# Reading a minibinder's interface with RsfS

The starting design is a 70-residue helical minibinder set against RsfS, a ribosomal silencing factor from Bifidobacteriaceae. Nothing here has been made or tested: all structures and binding outcomes are computed.

Target: MAALESSVNAIRIAAAAADRLKATNCQAFDVSNLLGITDAMLIVSASNERQVLAVSEEIEKDLYLKDNKRKPISREGLELAQWVLLDFGDFVIHIMHEEAREFYRLERLWNDCPAIDLQLPEHSEDDEHSDDGDDGNNSDDGDYGYDAQNGDQESER

Starting design: DSRKLIEKYADAFNEPPSGPLYYLILMIAKRGSKEIKKITLEILEKNKEKAKDPEKKEKLIEEVRKEYNQ

This is the structural model for those sequences.
Amino acid sequence: MAALESSVNAIRIAAAAADRLKATNCQAFDVSNLLGITDAMLIVSASNERQVLAVSEEIEKDLYLKDNKRKPISREGLELAQWVLLDFGDFVIHIMHEEAREFYRLERLWNDCPAIDLQLPEHSEDDEHSDDGDDGNNSDDGDYGYDAQNGDQESER
Amino acid sequence: DSRKLIEKYADAFNEPPSGPLYYLILMIAKRGSKEIKKITLEILEKNKEKAKDPEKKEKLIEEVRKEYNQ
């Protein structure tokens, strides 16, 4: 069983919002099979309380604007801004101050779950400096894993 | 697996107040299977005396027990 496509798409929108505001250590996991309580978890880190709140707001804004006006059913942790939890039902997002992230180490709870590829753009930050000439390999059809090809051996294992 | 997962959460409960942690564990207990609810309750009761906020932890235990017994 796998997380719903809608949950994965929402997680990618949220991660992009967090990444735009310079959140770090963005990780997401398909937990649909482990806990049975939601499809996916996203965890991102921020370096101070203002950034935790700003990332939380940007995520909510982007999901509302880009994902069918989606809103969280609950928000926790806004007052201390050390760990904000946004519960959207089908997925949950954790925005954590770096100190809380290191203390709780939440991602270790899902080490055995499949990671969700967040598809974040490459970070050439403030100086698009890298002209390493890597043309044509970045996010264009990168999905090899599936195709294709296969052979075929139709067996389920 | 599930027990290991929940034990890691329980270690975090002995630290400063955390609304998100309370919410997360209650969400797991409300939405999880009967086995998950039972494991959660066992772990919370085992670590009860280590809580930095005993009243809040007892409230959480009561809510989880209620979910397990329904």

The binder's first helix lies against target Leu34, Leu35, Phe103 and Leu109. Its second crosses the target's sheet from Trp83 to Asp87 and reaches the loop at Ile37, while its third touches target Leu35. Each variant is compared with the reference, the best design so far.

## The helices against the sheet and loops

Problem: Is predicted binding worse or better with K8E+E15S+R31P? Binder Lys8 rests on target Leu109 and Glu15 on target Phe103. Arg31 touches target Ile37 and forms a salt bridge with Asp87.

Solution: Worse. The binder shifts, and Glu8 pairs with target Arg108, but Ser15 has no steady contact. Pro31 touches target Leu35, cannot pair with Asp87, and may distort its own helix.

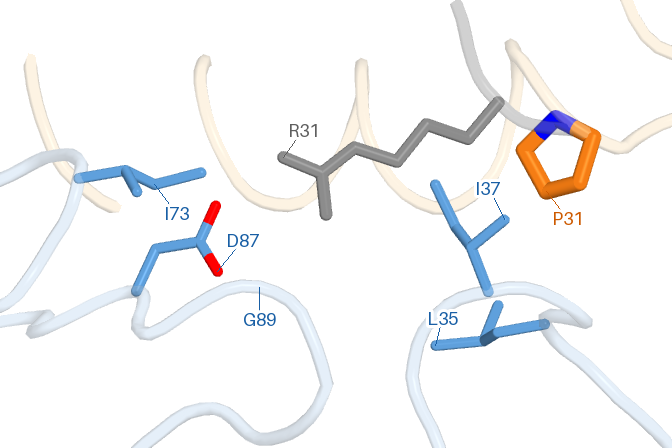
R31P near target Leu35, Ile37 and Asp87, with the old side chain gray, the new one orange and target residues blue. In every panel, a dashed line is a polar contact in that particular model; only those that persist from model to model count as bonds in the text.

Problem: Would L5G+Y23E+R31K improve the binder? Its Leu5 contacts target Leu34, Leu35 and Leu109. Tyr23 covers target Ser74, Glu76 and Leu85 and hydrogen-bonds to Asp87, Arg31's partner.

Solution: Probably not; it looks worse. Lys31 bonds instead to target Thr38 and the Gly89 backbone. Gly5 gives up hydrophobic contact, and Glu23 probably repels target Glu76.

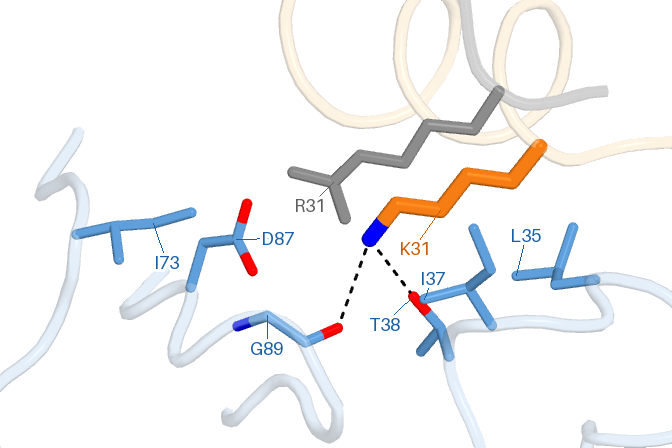
R31K near target Thr38, Asp87 and Gly89.

Problem: If we make A12M+P20N+Y23H, do we lose affinity? Binder Ala12 has no steady contact, while Pro20 sits on target Glu76, Gly77, Trp83 and Leu85, beside Tyr23.

Solution: Yes, predicted affinity falls. Met12 reaches target Tyr104, Asn20 bonds to the target's Trp83 backbone, and His23 keeps the bond to Asp87. Both of these polar replacements cover less of the sheet, which may outweigh the gains.

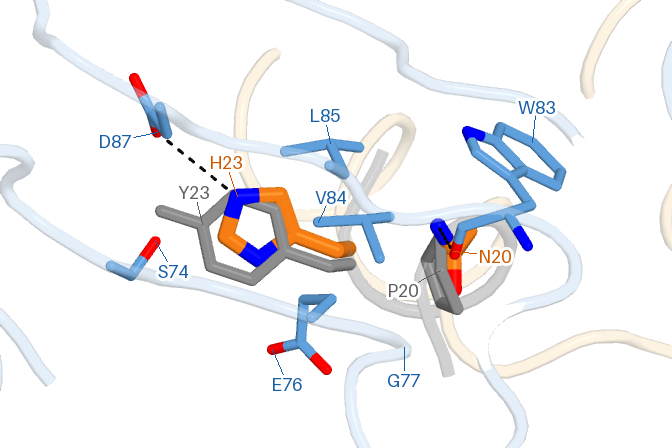
P20N and Y23H over target Glu76, Trp83, Leu85 and Asp87.

Problem: Does S2P+L5T+M27R weaken or strengthen predicted binding? Binder Ser2 grazes target Leu34, Leu5 contacts three target leucines, and Met27 leans on target Val92.

Solution: It strengthens it greatly, and this variant becomes the reference. Pro2 grazes target Leu35, and Thr5 retains Leu34 and Leu35. Arg27 takes over Arg31's salt bridge to target Asp87 and hydrogen-bonds to Thr38 and the Gly89 backbone. That network is a plausible cause, though no mutation is isolated.

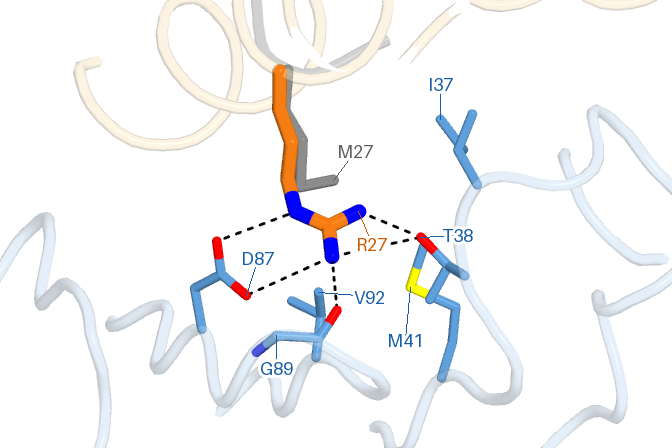
M27R among target Thr38, Asp87, Gly89 and Val92.

Problem: Would K8V+R27F make the binder better? Its Lys8 now pairs with target Asp112, and Arg27 links target Thr38, Asp87 and Gly89.

Solution: Probably not; the prediction is worse. Val8 touches target Arg108, and Phe27 lies against target Thr38, Asp87 and Val92. The binder shifts, with Thr5 and Ile6 losing their leucine contacts. Nonpolar packing seems a poor substitute for two salt bridges.

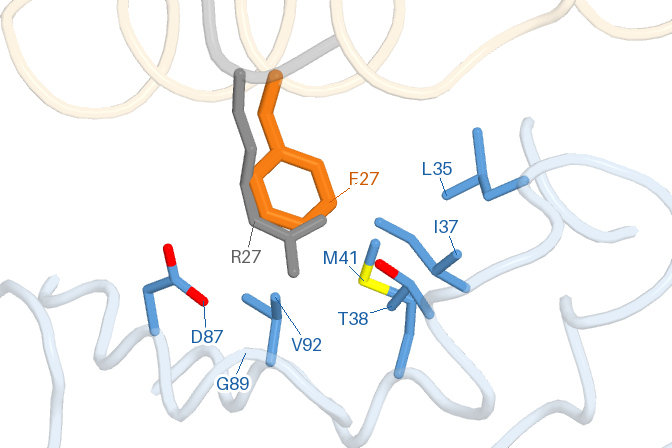
R27F beside target Thr38, Asp87 and Val92.

## The Tyr104 helix and neighboring Trp83

Problem: Do we lose affinity with A12L+P16K? Binder Ala12 only brushes target Arg108, and Pro16, in the loop after the first helix, touches target Phe103.

Solution: No, we gain a great deal in the prediction, and this becomes the reference. Leu12 reaches target Leu109. Lys16 lies along target Phe103 and Tyr104 and hydrogen-bonds to the Phe103 backbone, while binder Ser18 also meets Tyr104. Together the mutations appear to secure this target helix.

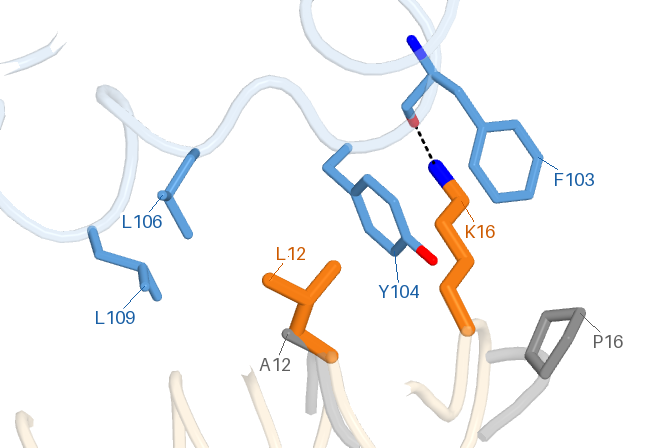
P16K and A12L near target Phe103, Tyr104 and Leu109, with the earlier binder overlaid on the variant's pose.

Problem: Is modelled binding worse or better with L21W+G32I? Binder Leu21 rests on target Trp83, and Gly32 skims target Ile37.

Solution: Far worse. Trp21 adds target Leu106 and Leu109, and Ile32 meets Leu35, but Arg27 loses its bond to target Thr38. The contacts hardly explain so large a drop; extra bulk or losing a flexible loop glycine might.

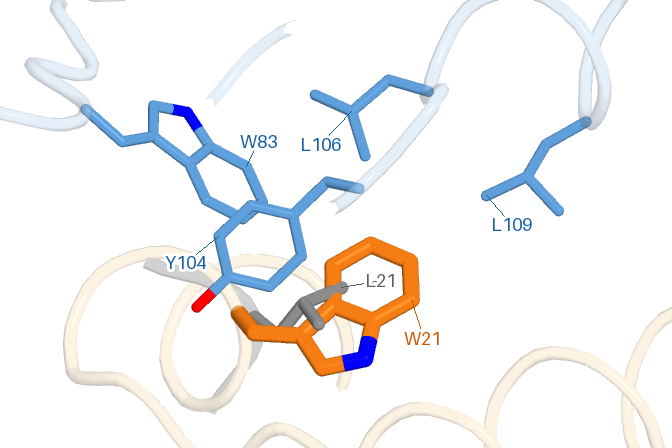
L21W beside target Trp83, Leu106 and Leu109.

Problem: Would K8R+P17E+R31A help? Binder Lys8 pairs with target Asp112, Pro17 grazes target Tyr104, and Arg31 now hydrogen-bonds to the target backbone at Ile37 and Gly89.

Solution: Probably not; it looks far worse. Arg8 trades the salt bridge for contact with target Leu109, and Glu17 still only grazes Tyr104. Ala31 touches Ile37, but its methyl group cannot form either hydrogen bond, probably loosening the hold on these loops.

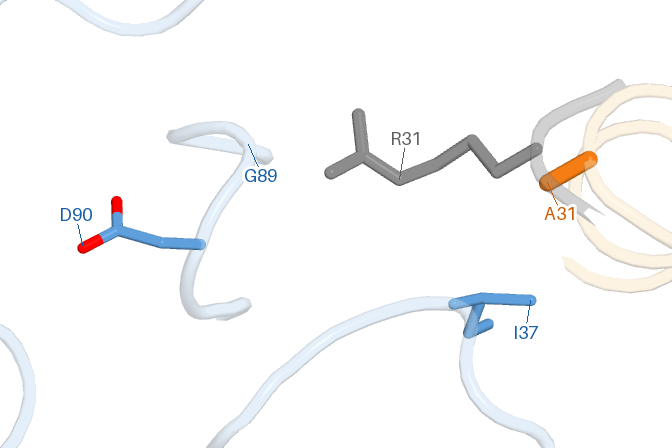
R31A near target Ile37 and Gly89.

Problem: If we make K16Y+Y23F, does affinity drop? Binder Lys16 bonds to the target's Phe103 backbone, and Tyr23 to target Asp87.

Solution: Yes, it is predicted to fall. Tyr16 stays against Phe103 and Tyr104, and Phe23 stays on the sheet, but both hydrogen bonds disappear. Ring contact alone is apparently not enough.

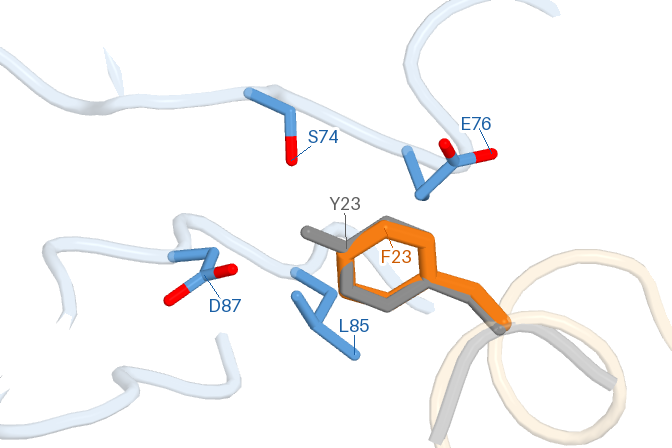
Y23F over target Ser74, Glu76, Leu85 and Asp87.

Problem: Is predicted binding weaker or stronger with K16F+L21M? Binder Lys16 holds target Phe103 and Tyr104, and Leu21 meets target Trp83.

Solution: Much weaker. Both replacements keep those neighbors, but Phe16 cannot bond to the backbone. Binder Arg27 and Arg31 each lose a hydrogen bond too, so the disturbance may spread across the interface.

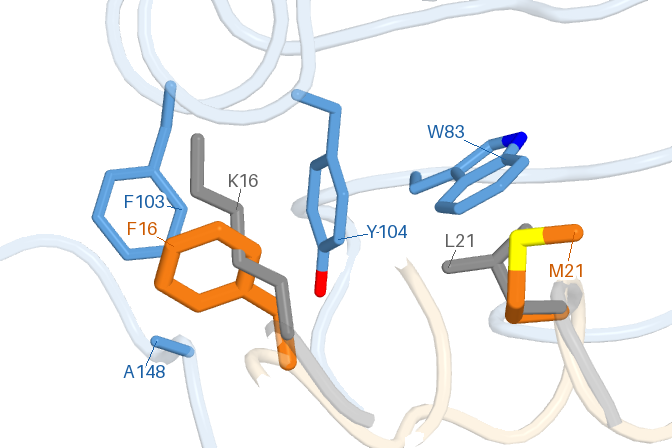
K16F and L21M beside target Trp83, Phe103 and Tyr104.

## Across the face, from Leu109 to Asp87

Problem: Would Y9S+L12I+R27G give a better binder? Its Tyr9 and Leu12 rest on target Leu109, Tyr9 hydrogen-bonds to target Trp110, and Arg27 engages the Asp87 patch.

Solution: Probably not; it looks far worse. The complex is too uncertain to assign contacts. Shrinking side chains in both helices may remove too much support.

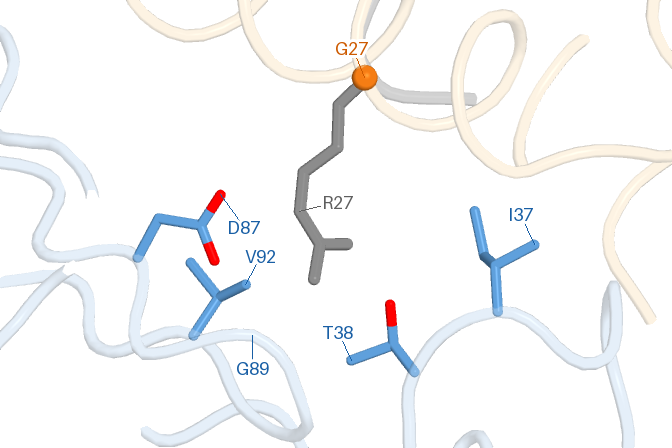
R27G near target Thr38, Asp87 and Gly89, with the variant overlaid on the earlier design's pose.

Problem: Does Y9H+K16R cost affinity? Binder Tyr9 contacts target Leu109 and Trp110, and Lys16 bonds to the target's Phe103 backbone.

Solution: No, predicted affinity is about the same, and the reference stays. His9 keeps Leu109 without the Trp110 bond, suggesting that bond is dispensable. Arg16, also long and positive, reproduces lysine's contacts.

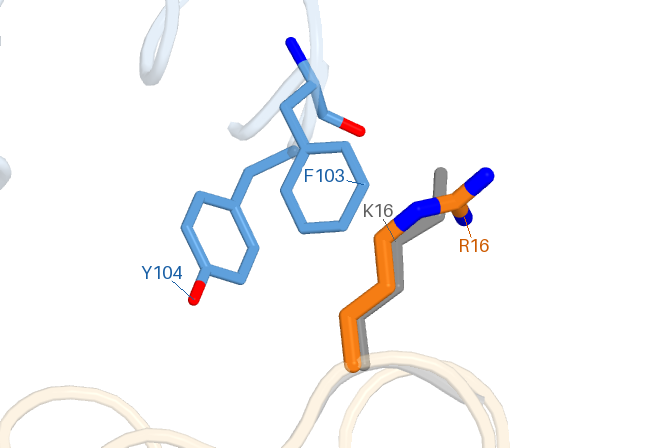
K16R against target Phe103 and Tyr104.

Problem: Is computed binding worse or better with L12M+L21D+R27H? Binder Leu12 touches target Leu109, Leu21 target Trp83, and Arg27 target Thr38, Asp87 and Gly89.

Solution: Far worse. Met12 moves to target Trp83, Tyr104 and Leu106, and His27 only brushes Ile37 and Asp87. Losing the arginine network while placing Asp21's charge against Trp83 is probably costly.

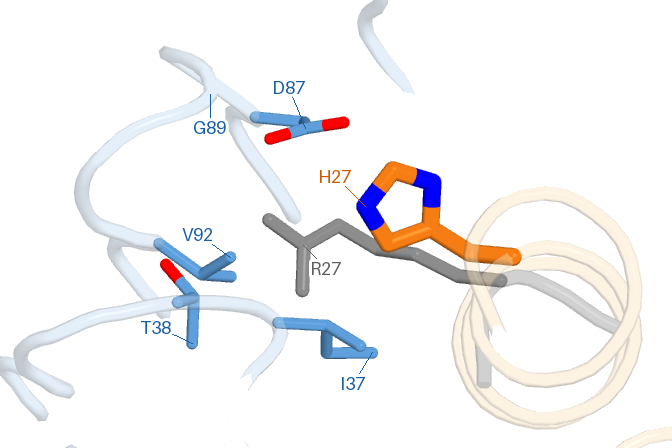
R27H near target Ile37, Thr38 and Asp87.

Problem: Would L21F+Y23R+R31F be an improvement? Binder Leu21 meets target Trp83, Tyr23 spans the sheet, and Arg31 bonds to the target's loop backbone.

Solution: Probably not; it looks worse. Phe21 keeps Trp83, and Arg23 gains a salt bridge to target Glu76 but leaves Ser74, Leu85 and Asp87. Phe31 merely touches target Ile37. One charge pair seemingly cannot repay the lost packing and hydrogen bonds.

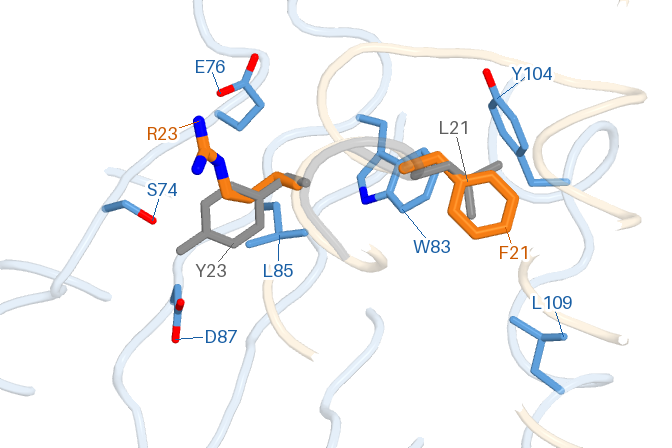
Y23R and L21F near target Glu76, Trp83, Leu85 and Asp87.

Problem: If we make K16Q+L21R, do we lose affinity? Binder Lys16 grips target Phe103 and Tyr104, while Leu21 lies on target Trp83.

Solution: Yes, predicted affinity falls sharply. Gln16 keeps its neighbors but not the backbone bond. Arg21 bonds to the target's Tyr104 backbone, yet its charge may suit the Trp83 surface poorly.

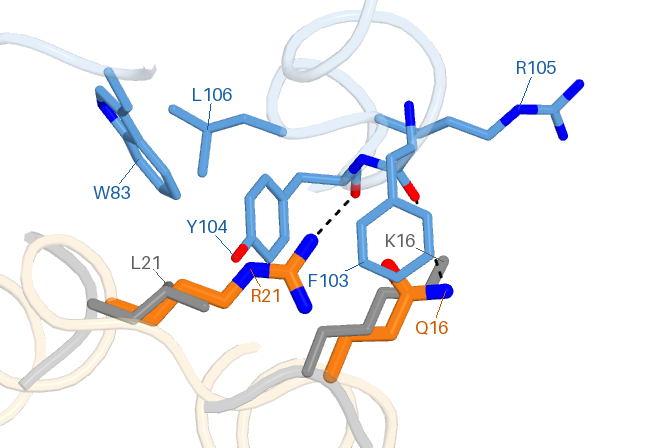
K16Q and L21R around target Trp83, Phe103 and Tyr104.

Problem: Does L21F+R27K worsen or improve predicted binding? Binder Leu21 contacts target Trp83, and Arg27 bonds to target Thr38, Asp87 and Gly89.

Solution: It worsens it greatly. Phe21 adds target Tyr104 and Leu109, but binder Leu24 loses Trp83 and Leu85. Lys27 keeps the salt bridge without the other two bonds, suggesting that arginine's forked tip offers more than charge.

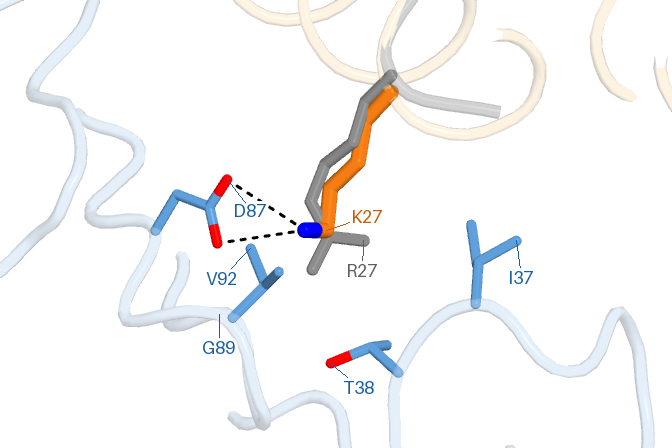
R27K beside target Thr38, Asp87 and Gly89.

Problem: Would L12S+L21R+I36K make the binder better? Its Leu12 rests on target Leu109, Leu21 on target Trp83, and Ile36 skims target Leu35.

Solution: Probably not; it looks far worse. Lys36 and Arg21 bond to the target backbone at Leu35 and Tyr104, respectively. However, Ser12 scarcely reaches Leu109 and binder Leu24 leaves Trp83, so lost hydrophobic packing is a likely cause.

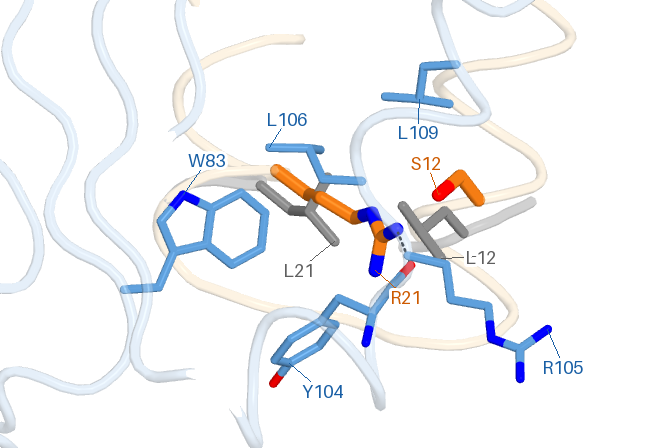
L21R and L12S near target Trp83, Tyr104 and Leu109.

## What RsfS wants from a binder

The best design carries S2P+L5T+M27R and A12L+P16K. It is predicted to bind far better than the start, with a confidently modelled interface.

Final design: DPRKTIEKYADLFNEKPSGPLYYLILRIAKRGSKEIKKITLEILEKNKEKAKDPEKKEKLIEEVRKEYNQ

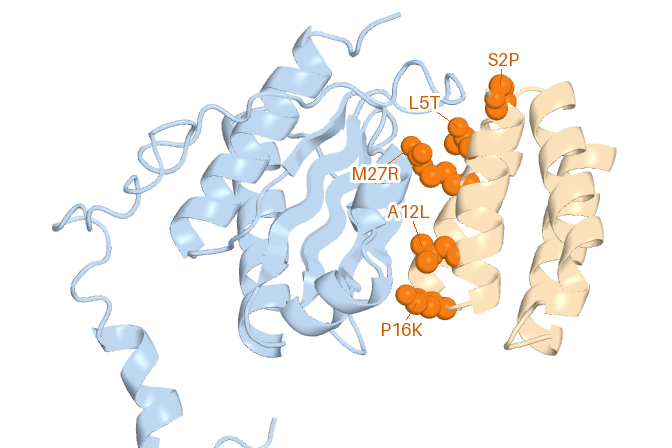
The final complex, with the target pale blue, the binder pale orange and side chains that differ from the start as orange spheres.

The predictions favor arginine at binder position 27, joining target Thr38, Asp87 and Gly89, and at 31, bonding to the neighboring loop backbone. Position 16 suits lysine or arginine, which reach the target's Phe103 backbone. Position 23 suits tyrosine, which both covers the sheet and bonds to Asp87.

The favored packing places binder Pro20, Leu21 and Leu24 around target Trp83, Leu12 and a ring at position 9 on target Leu109, and Thr5, Ile6 and Ile28 on target Leu35.

The predictions disfavor bulky or charged replacements for Leu21, an acid facing target Glu76, and trading the binder's hydrogen-bonding side chains at 16, 23, 27 and 31 for nonpolar ones. Every variant combines mutations, so these preferences are inferred from patterns rather than isolated effects.